Residue replacements in an 80-residue minibinder against UPF0122 protein H8S62_02485

The target is UPF0122 protein H8S62_02485, from Eubacteriales.

Target sequence: MKNQAFRMALLFDFYGDMLTDRQKEFFDLYYNEDLSLSEIAENYGITRQGVRDVIVRAEGIMQELEDKTGIIRRFQRMQEQFSDIERAADGILAINSEHSYDSDIETLATEIKDAVSLMKQE

Starting binder sequence: QNEAAEERLKEFNEALEFLQSIAEEAREEEAEYAKESDSEESEEELESREDRHAKFIRNFMLLFLREDFYDLLSAIEKSQ

The two are predicted to dock like this:
């Protein structure tokens, strides 16, 4: 399913570093390198079910990490707040350009946008 | 003392303890795998995994403090 693969990739982007080396490698091979369970099993000399068990466990760990830490939810909320600030600064610039133009107001609003743009890249 | 801030701190501590438990589970599983395969995890492999876990935990603390600061200020304002 496209939505499942996207969700798993998102979880891995944020939480993959907390997995065991084996979990991280099998997850990456399966979801990002598009190897089958059988192909991974052959490469590592274990059963197909053994590979599936490792991947399912990795998925469960990453979901529980999001349940407990909420890092993805917190990141998304901060991005929304940053976008709201950018919109407000754009409003200030628009009002300033249409009324009694003040170059100090333009500078300050632009500095706010620049600061938020840097925060969004983190 | 704000009750919302105390609840957020408790939530943070519980999440931190969970993160540490995941790191310990990873350490134990790698040790058991090494024993089963009659091989030993190299010092470089152990240090790399420990570095990833420590970096993740540090980044979580920084993210939590940044977001929680704004929520905490809002809760304090409303309690006035």
């Amino acid at each position: 399913m496209k939505n499942q693969a996207f969700r798993m990739a998102l979880l891995f982007d944020f939480y993959g570093d907390m997995l065991t080396d084996r979990q991280k490698e099998f997850f990456d091979l399966y979801y990002n390198e598009d190897l089958s369970l059988s192909e991974i099993a052959e490469n590592y000399g274990i059963t197909r079910q053994g590979v599936r068990d490792v991947i399912v466990r990795a998925e469960g760990i990453m979901q529980e990490l999001e349940d407990k830490t909420g890092i993805i939810r917190r990141f998304q909320r901060m991005q929304e707040q940053f976008s709201d600030i950018e919109r407000a600064a754009d409003g200030i610039l628009a009002i300033n350009s249409e009324h009694s133009y003040d170059s100090d107001i333009e500078t300050l609003a632009t500095e706010i946008k620049d600061a938020v743009s840097l925060m969004k890249q983190e | 003392q704000n009750e919302a801030a105390e609840e957020r701190l408790k939530e943070f501590n519980e999440a931190l303890e969970f993160l540490q438990s995941i790191a310990e589970e990873a350490r134990e599983e790698e040790a058991e795998y090494a024993k089963e395969s009659d091989s030993e995890e190299s010092e470089e492999e152990l240090e790399s995994r420990e570095d990833r876990h420590a970096k993740f935990i540090r980044n979580f603390m920084l993210l939590f403090l940044r977001e929680d600061f704004y929520d905490l200020l809002s809760a304090i304002e409303k309690s006035q």

All structures and binding effects described here are computed, not measured.

Trial 1. The replacement is E to D at position 30, in the binder's first helix, and predicted binding is essentially unchanged. In the parent, here the starting design, E30 touches target T20 and its side chain hydrogen-bonds to the backbone of D21, although its negative charge also lies close to that of D21. D30 keeps all of this and touches D21 as well, while binder E67 loses its contact with target R77. Aspartate is shorter but carries the same charge, which probably explains the small effect. The parent stays as it was.

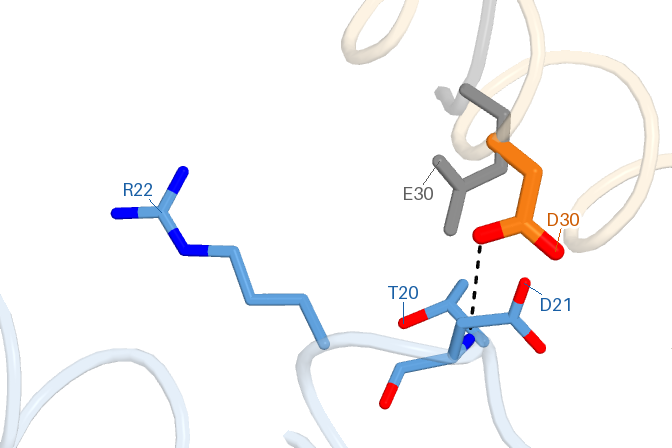
E to D at position 30 of the binder, with the old side chain in gray, the new one in orange and target residues T20, D21 and R22 in blue. These views use one predicted model apiece and draw its polar contacts as dashes; the discussion ignores those that don't recur across predictions.

Trial 2. Three replacements are made together: A to L at position 23, R to K at position 52 and E to Q at position 67. Computed binding goes down. In the parent, A23 only grazes target M18 from helix 1. On helix 2, R52 forms a salt bridge with D21 and hydrogen-bonds to the backbone of D17, and E67 forms salt bridges with R74 and R77. The model gives no reliable placement for the variant, so its new contacts cannot be read. Glutamine's missing charge may contribute, but the three effects cannot be separated. The parent is kept.

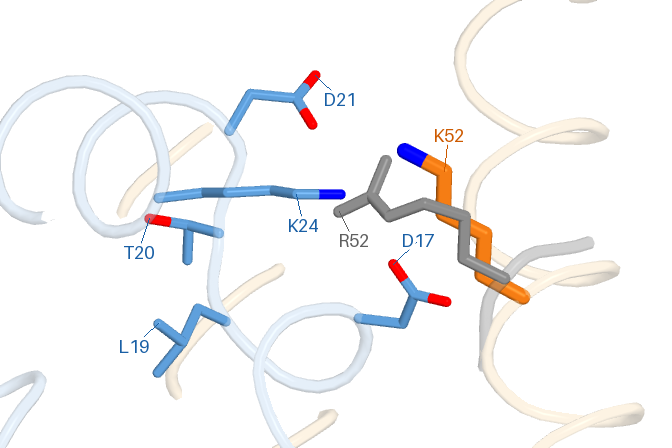
R to K at position 52 of the binder, shown with target residues D17, L19, T20, D21 and K24.

Trial 3. D becomes N at position 71, near the end of helix 2, with no clear change in predicted binding. D71 forms a salt bridge with target R77. The neutral N71 cannot, and it makes only slight contact with Q81; binder E67 also loses its contact with R77. The salt bridge at this outer position therefore seems to add little to the computed result. The parent is again retained.

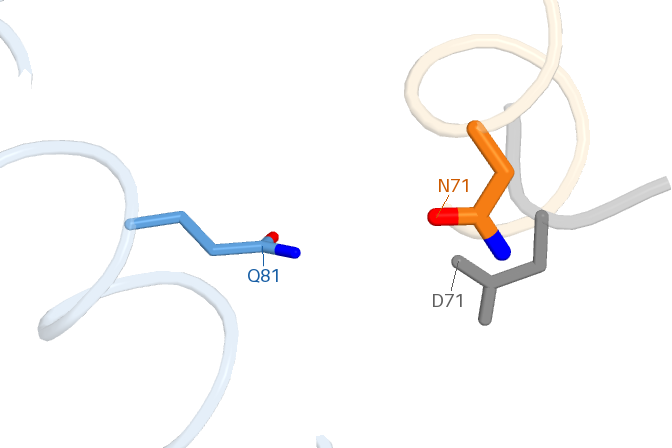
D to N at position 71 of the binder, with the old binder laid onto the new pose and target residue Q81 shown.

Trial 4. The replacement is R to S at position 52, and it is predicted to weaken binding. R52 sits on helix 2 facing target D17 and D21, with a salt bridge to D21 and a side-chain hydrogen bond to the backbone of D17, despite the nearby positive charge of K24. No dependable pose is found for the serine variant. Serine is short and uncharged, so the likely reason is that it cannot replace arginine's ionic contact with D21. The parent does not change.

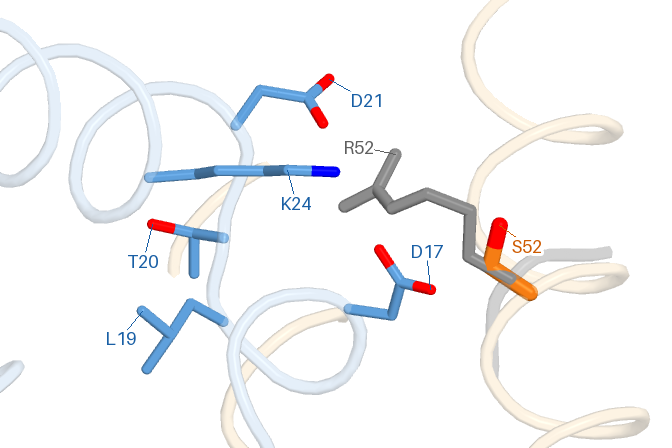
R to S at position 52 of the binder, shown with target residues D17, L19, T20, D21 and K24.

Trial 5. F gives way to Y at position 60, in helix 2, and predicted binding is improved. F60 rests against target T69 and I71; Y60 keeps T69 but loses I71. Elsewhere, binder E29 gains a hydrogen bond to Q23 but loses T20, E30 loses its hydrogen bond to the backbone of D21, and E45 comes close to the like-charged D21. Tyrosine keeps the aromatic ring and adds a polar hydroxyl, but these mixed contacts do not explain the gain. The design with Y60 becomes the parent.

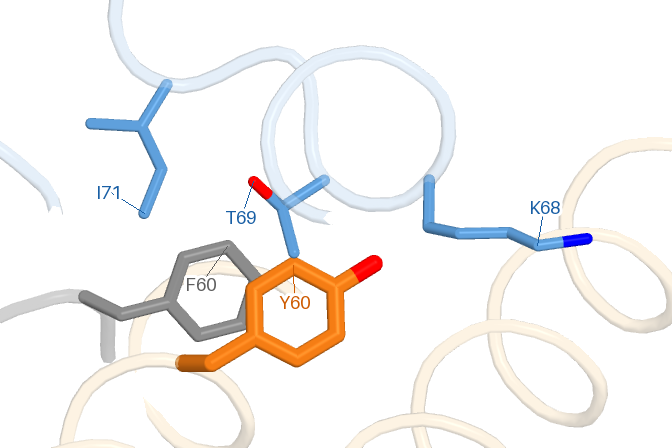
F to Y at position 60 of the binder, shown with target residues K68, T69 and I71.

Trial 6. This trial combines A to D at position 15, R to A at position 58 and Y to L at position 70. The set is predicted to strengthen binding. On helix 1, A15 touches target K68, whereas D15 touches T69 and forms a salt bridge with R74. On helix 2, position 58 has no steady target contact before or after. Y70 has none either, but L70 meets M78, Q81 and F82. A new ionic pair and a new hydrophobic contact plausibly help, though the trial cannot divide the credit. Contacts elsewhere shift both ways: E30 regains its hydrogen bond to the backbone of D21, while Y60 loses T69. All three replacements are carried forward with Y60 in the new parent.

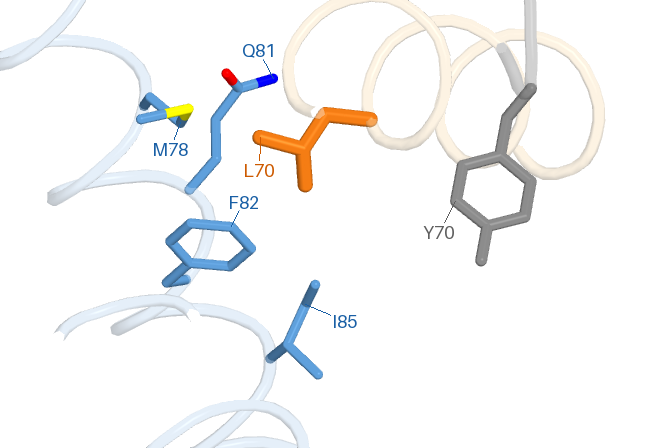
Y to L at position 70 of the binder, with the old binder laid onto the new pose and target residues M78, Q81, F82 and I85 shown.

Trial 7. E is replaced by V at position 29, on helix 1, and the result is a large predicted loss. E29 touches target T20, hydrogen-bonds to Q23 and forms a salt bridge with R57. The valine variant has no trustworthy pose, so its contacts remain unknown. Valine has neither the charge nor the polar groups for the interactions with R57 and Q23, which is the probable cause. The parent is unaltered.

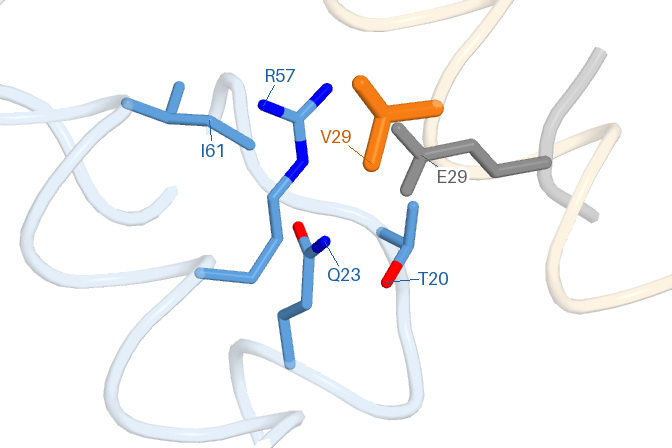
E to V at position 29, with the variant laid onto the earlier design's pose and target residues T20, Q23, R57 and I61 shown.

Trial 8. The replacements are Y to D at position 33, L to F at position 63 and R to A at position 66. Together they reduce predicted binding severely. On helix 1, Y33 rests on target R22, and D33 forms a salt bridge with it instead. On helix 2, L63 touches I71, R74 and M78; F63 exchanges I71 for F75. R66 lies against M78, which the much smaller A66 only just reaches, and binder L70 loses Q81. The reduced contact at position 66 may matter, but the effects cannot be separated. The parent remains in place.

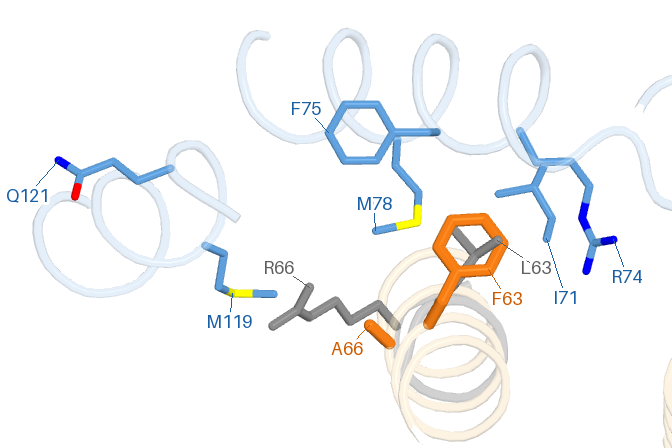
L to F at position 63 and R to A at position 66 of the binder, shown with target residues I71, R74, F75, M78, M119 and Q121.

Trial 9. E to R at position 30, Y to L at position 60 and E to D at position 67 are tested as a group, with a large drop in computed binding. In the parent, E30 touches target T20 and D21 and hydrogen-bonds to the backbone of D21, Y60 rests on I71, and E67 forms a salt bridge with R74. The variant yields no pose firm enough to interpret. An arginine near D21 would exchange like charges for opposite ones, so simple charge matching does not account for the result of the group. The parent carries on.

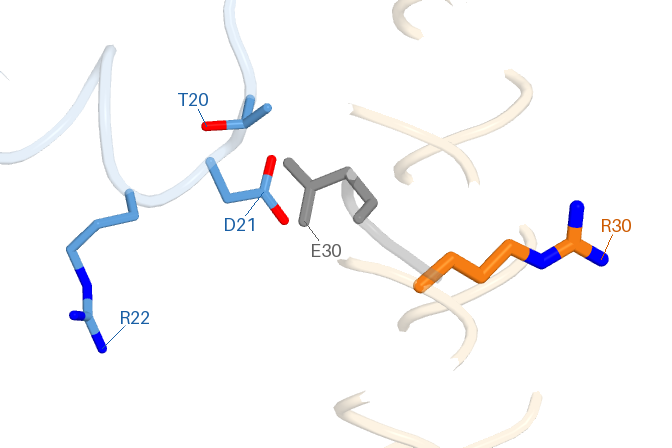
E to R at position 30 of the binder, shown with target residues T20, D21 and R22.

Trial 10. Three replacements, I to N at position 22, H to R at position 53 and R to E at position 66, are predicted to weaken binding as a set. N22 still touches target M18 and L65, as I22 does, and R53 still touches M18, as H53 does. E66 keeps M78 but brings its negative charge close to E122. Elsewhere, binder R49 gains D21, while F18 loses T69, E29 loses T20 and E30 loses its hydrogen bond to the backbone of D21. A polar asparagine against hydrophobic M18 and L65, or the like charges at E122, could contribute; neither is isolated. The parent holds.

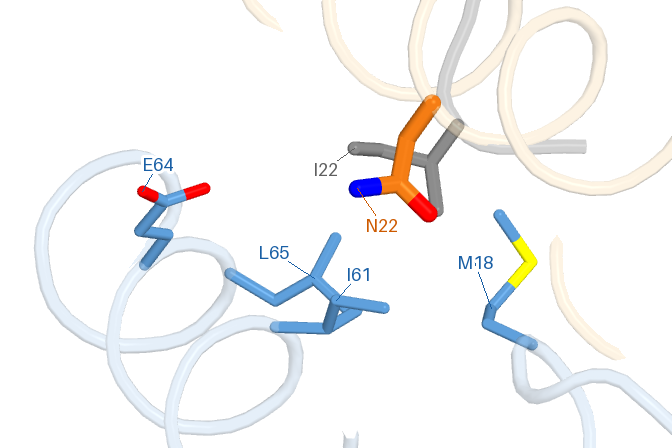
I to N at position 22 of the binder, shown with target residues M18, I61, E64 and L65.

Trial 11. R is exchanged for K at position 66, on helix 2, and computed binding goes up. R66 touches only target M78. K66 touches M78, F82, M119 and E122, and its side chain hydrogen-bonds to the backbone of M119. Since both residues are positively charged, the wider set of contacts is a more likely explanation than charge alone. K66 joins the earlier replacements in the new parent.

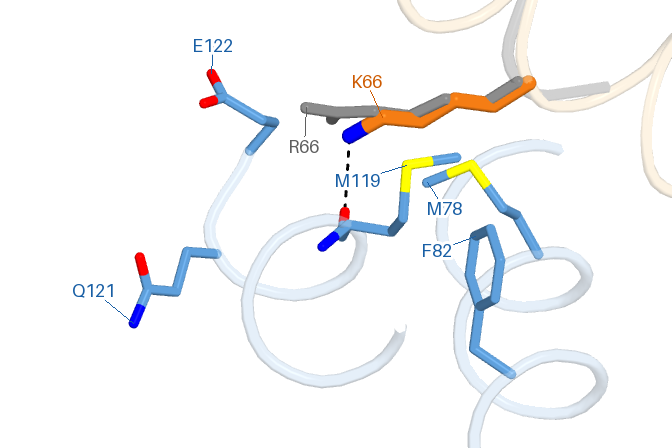
R to K at position 66 of the binder, shown with target residues M78, F82, M119, Q121 and E122.

Trial 12. The replacement is E to D at position 67, now on its own, and the predicted loss is large. E67 touches target R74 and forms a salt bridge with it; D67 pairs with R77 instead. Binder F64 gains contact with R74, while F18 loses T69. The negative charge is preserved, so aspartate's shorter side chain is the likely problem, perhaps because it gives up the pairing with R74. The parent is not replaced.

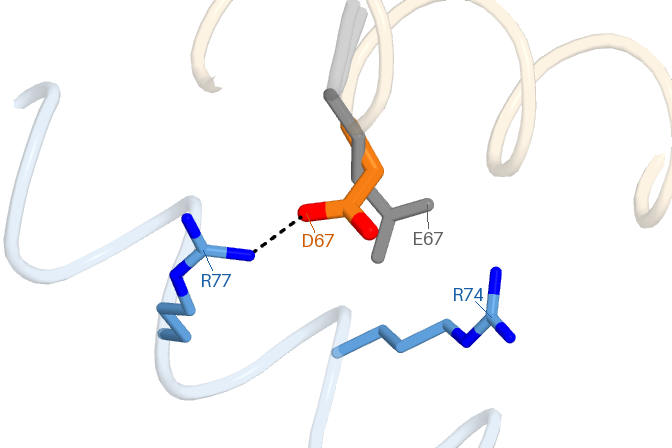
E to D at position 67 of the binder, shown with target residues R74 and R77.

Trial 13. K changes to N at position 66, and predicted binding is greatly reduced. K66 spans target M78, F82, M119 and E122 and hydrogen-bonds to the backbone of M119, but N66 retains only M78. Asparagine is shorter and uncharged, which fits the loss of these contacts. Lysine stays in the parent.

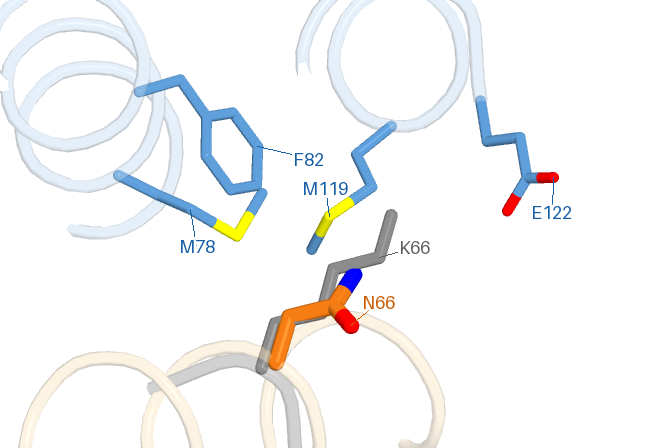
K to N at position 66 of the binder, shown with target residues M78, F82, M119 and E122.

Trial 14. A becomes Q at position 26, on helix 1, and predicted binding is much the same. A26 lightly touches target M18 and T20. Q26 meets T20 and I61 and hydrogen-bonds to Q23, but binder E29 loses T20 and E30 loses its contacts with T20 and D21. The larger polar side chain may simply trade new contacts for neighboring ones. The parent keeps A26.

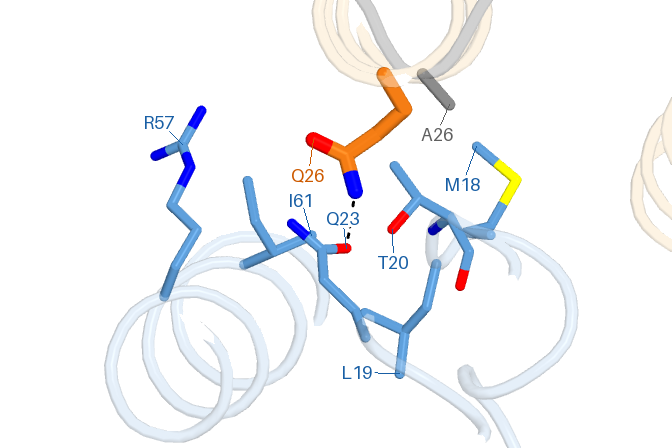
A to Q at position 26 of the binder, shown with target residues M18, L19, T20, Q23, R57 and I61.

Trial 15. With F to H at position 64, on helix 2, computed binding shows no clear shift. F64 has only a light contact with target R74, whereas H64 hydrogen-bonds to it. The added polar interaction brings no evident benefit, and the contacts do not show why. The parent retains F64.

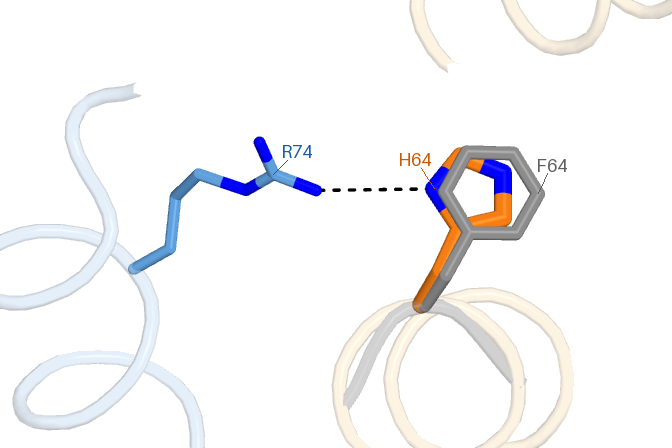
F to H at position 64 of the binder, shown with target residue R74.

Trial 16. L to M at position 19, on helix 1, leaves predicted binding about level. L19 lightly touches target M18, L65 and T69; M19 does the same and also reaches I71, while binder F18 loses T69. Both side chains are hydrophobic and similar in size, which probably explains the tolerance. L19 remains in the parent.

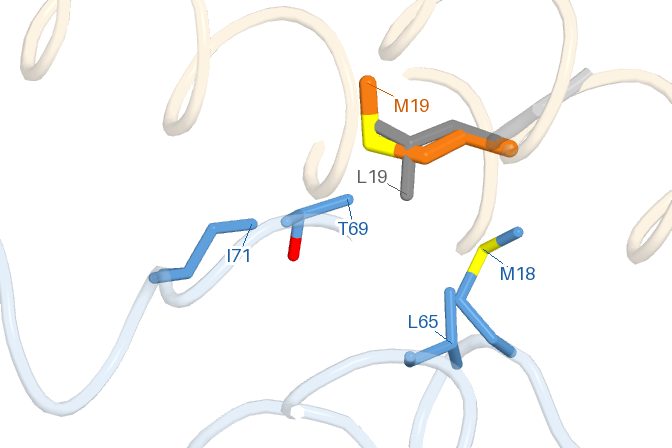
L to M at position 19 of the binder, shown with target residues M18, L65, T69 and I71.

Trial 17. L is replaced by K at position 62, on helix 2, without a clear change in predicted binding. L62 rests against target E122, and K62 forms a salt bridge with it. Lysine's charge suits glutamate, yet this pairing earns no visible advantage in the computation. The parent continues with L62.

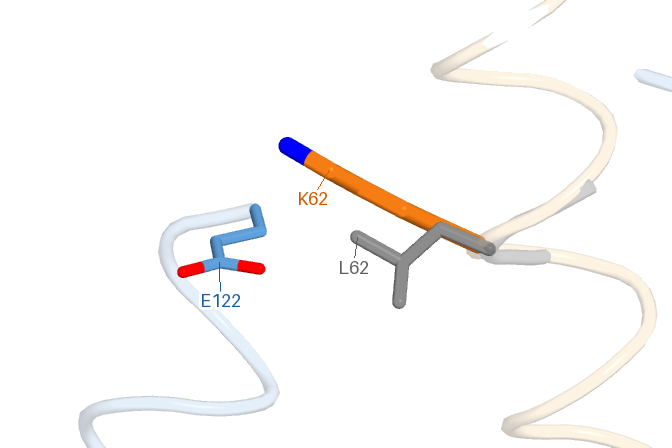
L to K at position 62 of the binder, shown with target residue E122.

Trial 18. A to Q at position 26, Y to D at position 33 and L to F at position 63 are combined, and predicted binding is reduced. Q26 makes the same contacts as in trial 14, D33 adds a salt bridge with target R22, and F63 again exchanges I71 for F75. Binder E36 and E67 gain salt bridges with R22 and R77, but R49 loses its salt bridge with D21 and F56 loses I71. Because Q26 alone is nearly neutral, the loss more likely involves D33, F63 or the combination. The parent is still preferred.

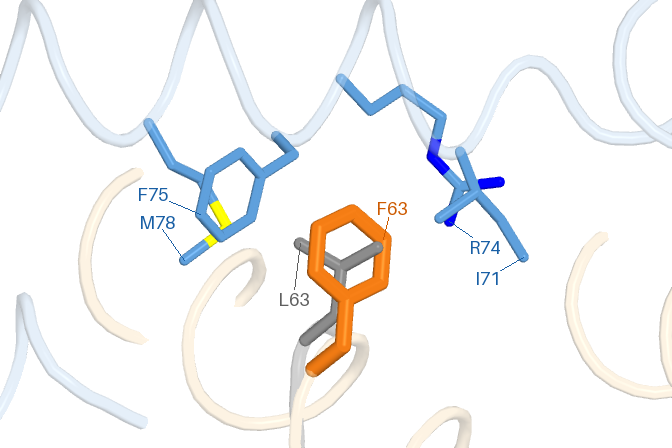
L to F at position 63 of the binder, shown with target residues I71, R74, F75 and M78.

Trial 19. The replacement is L to K at position 63, and it brings a large predicted loss. L63 touches target I71, R74 and M78, while K63 has no steady target contact. Binder D15 also loses T69 and its salt bridge with R74, although Y33, R52 and H53 each gain a hydrogen bond. A charged lysine is poorly suited to hydrophobic I71 and M78 and is repelled by the positive R74, a likely reason for the loss. The parent keeps L63.

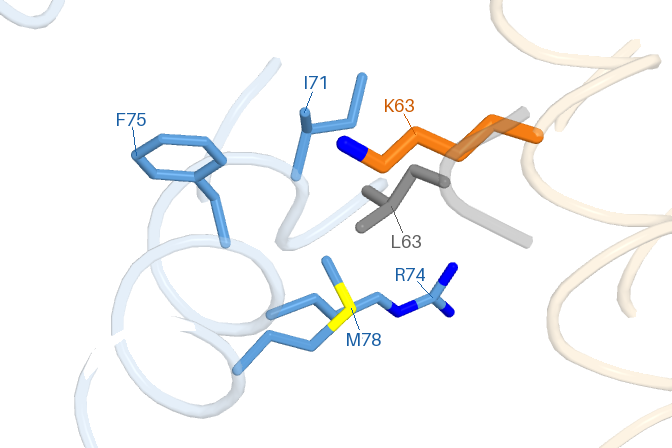
L to K at position 63 of the binder, shown with target residues I71, R74, F75 and M78.

The best design is therefore the parent established in trial 11. It carries D15, Y60, A58, K66 and L70, and its predicted binding is far stronger than that of the starting design.

Final binder sequence: QNEAAEERLKEFNEDLEFLQSIAEEAREEEAEYAKESDSEESEEELESREDRHAKFIANYMLLFLKEDFLDLLSAIEKSQ

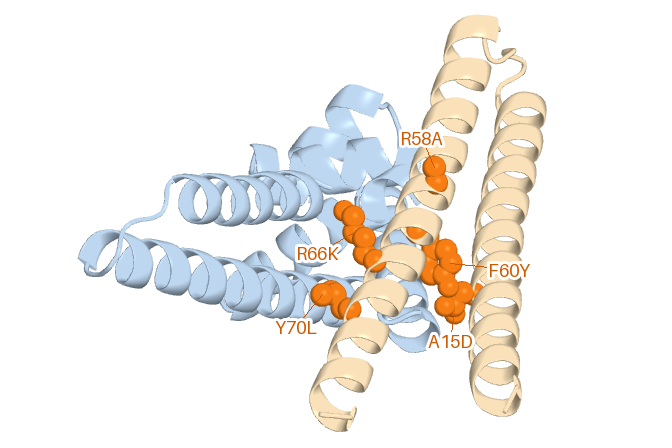
The whole final complex, with the target in pale blue, the binder in pale orange and the side chains that differ from the start as orange spheres.

For this target, the predictions favor a two-helix binder that matches charges at a few key positions around hydrophobic contacts. On helix 1, position 29 needs an acidic, polar side chain for R57 and Q23; valine is predicted to be costly. On helix 2, position 67 favors glutamate facing R74, and even aspartate, with the same charge, is a poor substitute. Position 52 favors arginine near D17 and D21. Serine fails there alone, while lysine has been tried only within a losing group.

Position 66 favors lysine, which reaches M78, F82, M119 and E122. Arginine is weaker and asparagine much worse; alanine and glutamate appear only in losing groups. Position 63 favors leucine against I71 and M78. Lysine should be avoided there, and phenylalanine is doubtful because both of its trials include other replacements. Tyrosine is preferred to phenylalanine at position 60, though the contacts do not say why. D15 and L70 make promising contacts, but they arrived together with A58, so their separate value is unknown.

Other positions are more forgiving: D30, N71, Q26, H64, M19 and K62 each leave predicted binding about the same. Several of these add or remove a polar contact with little effect, so an extra hydrogen bond or salt bridge is not in itself a reason to expect stronger binding. The predictions favor protecting positions 29, 52, 63, 66 and 67 first, and testing grouped replacements singly before drawing lessons from them.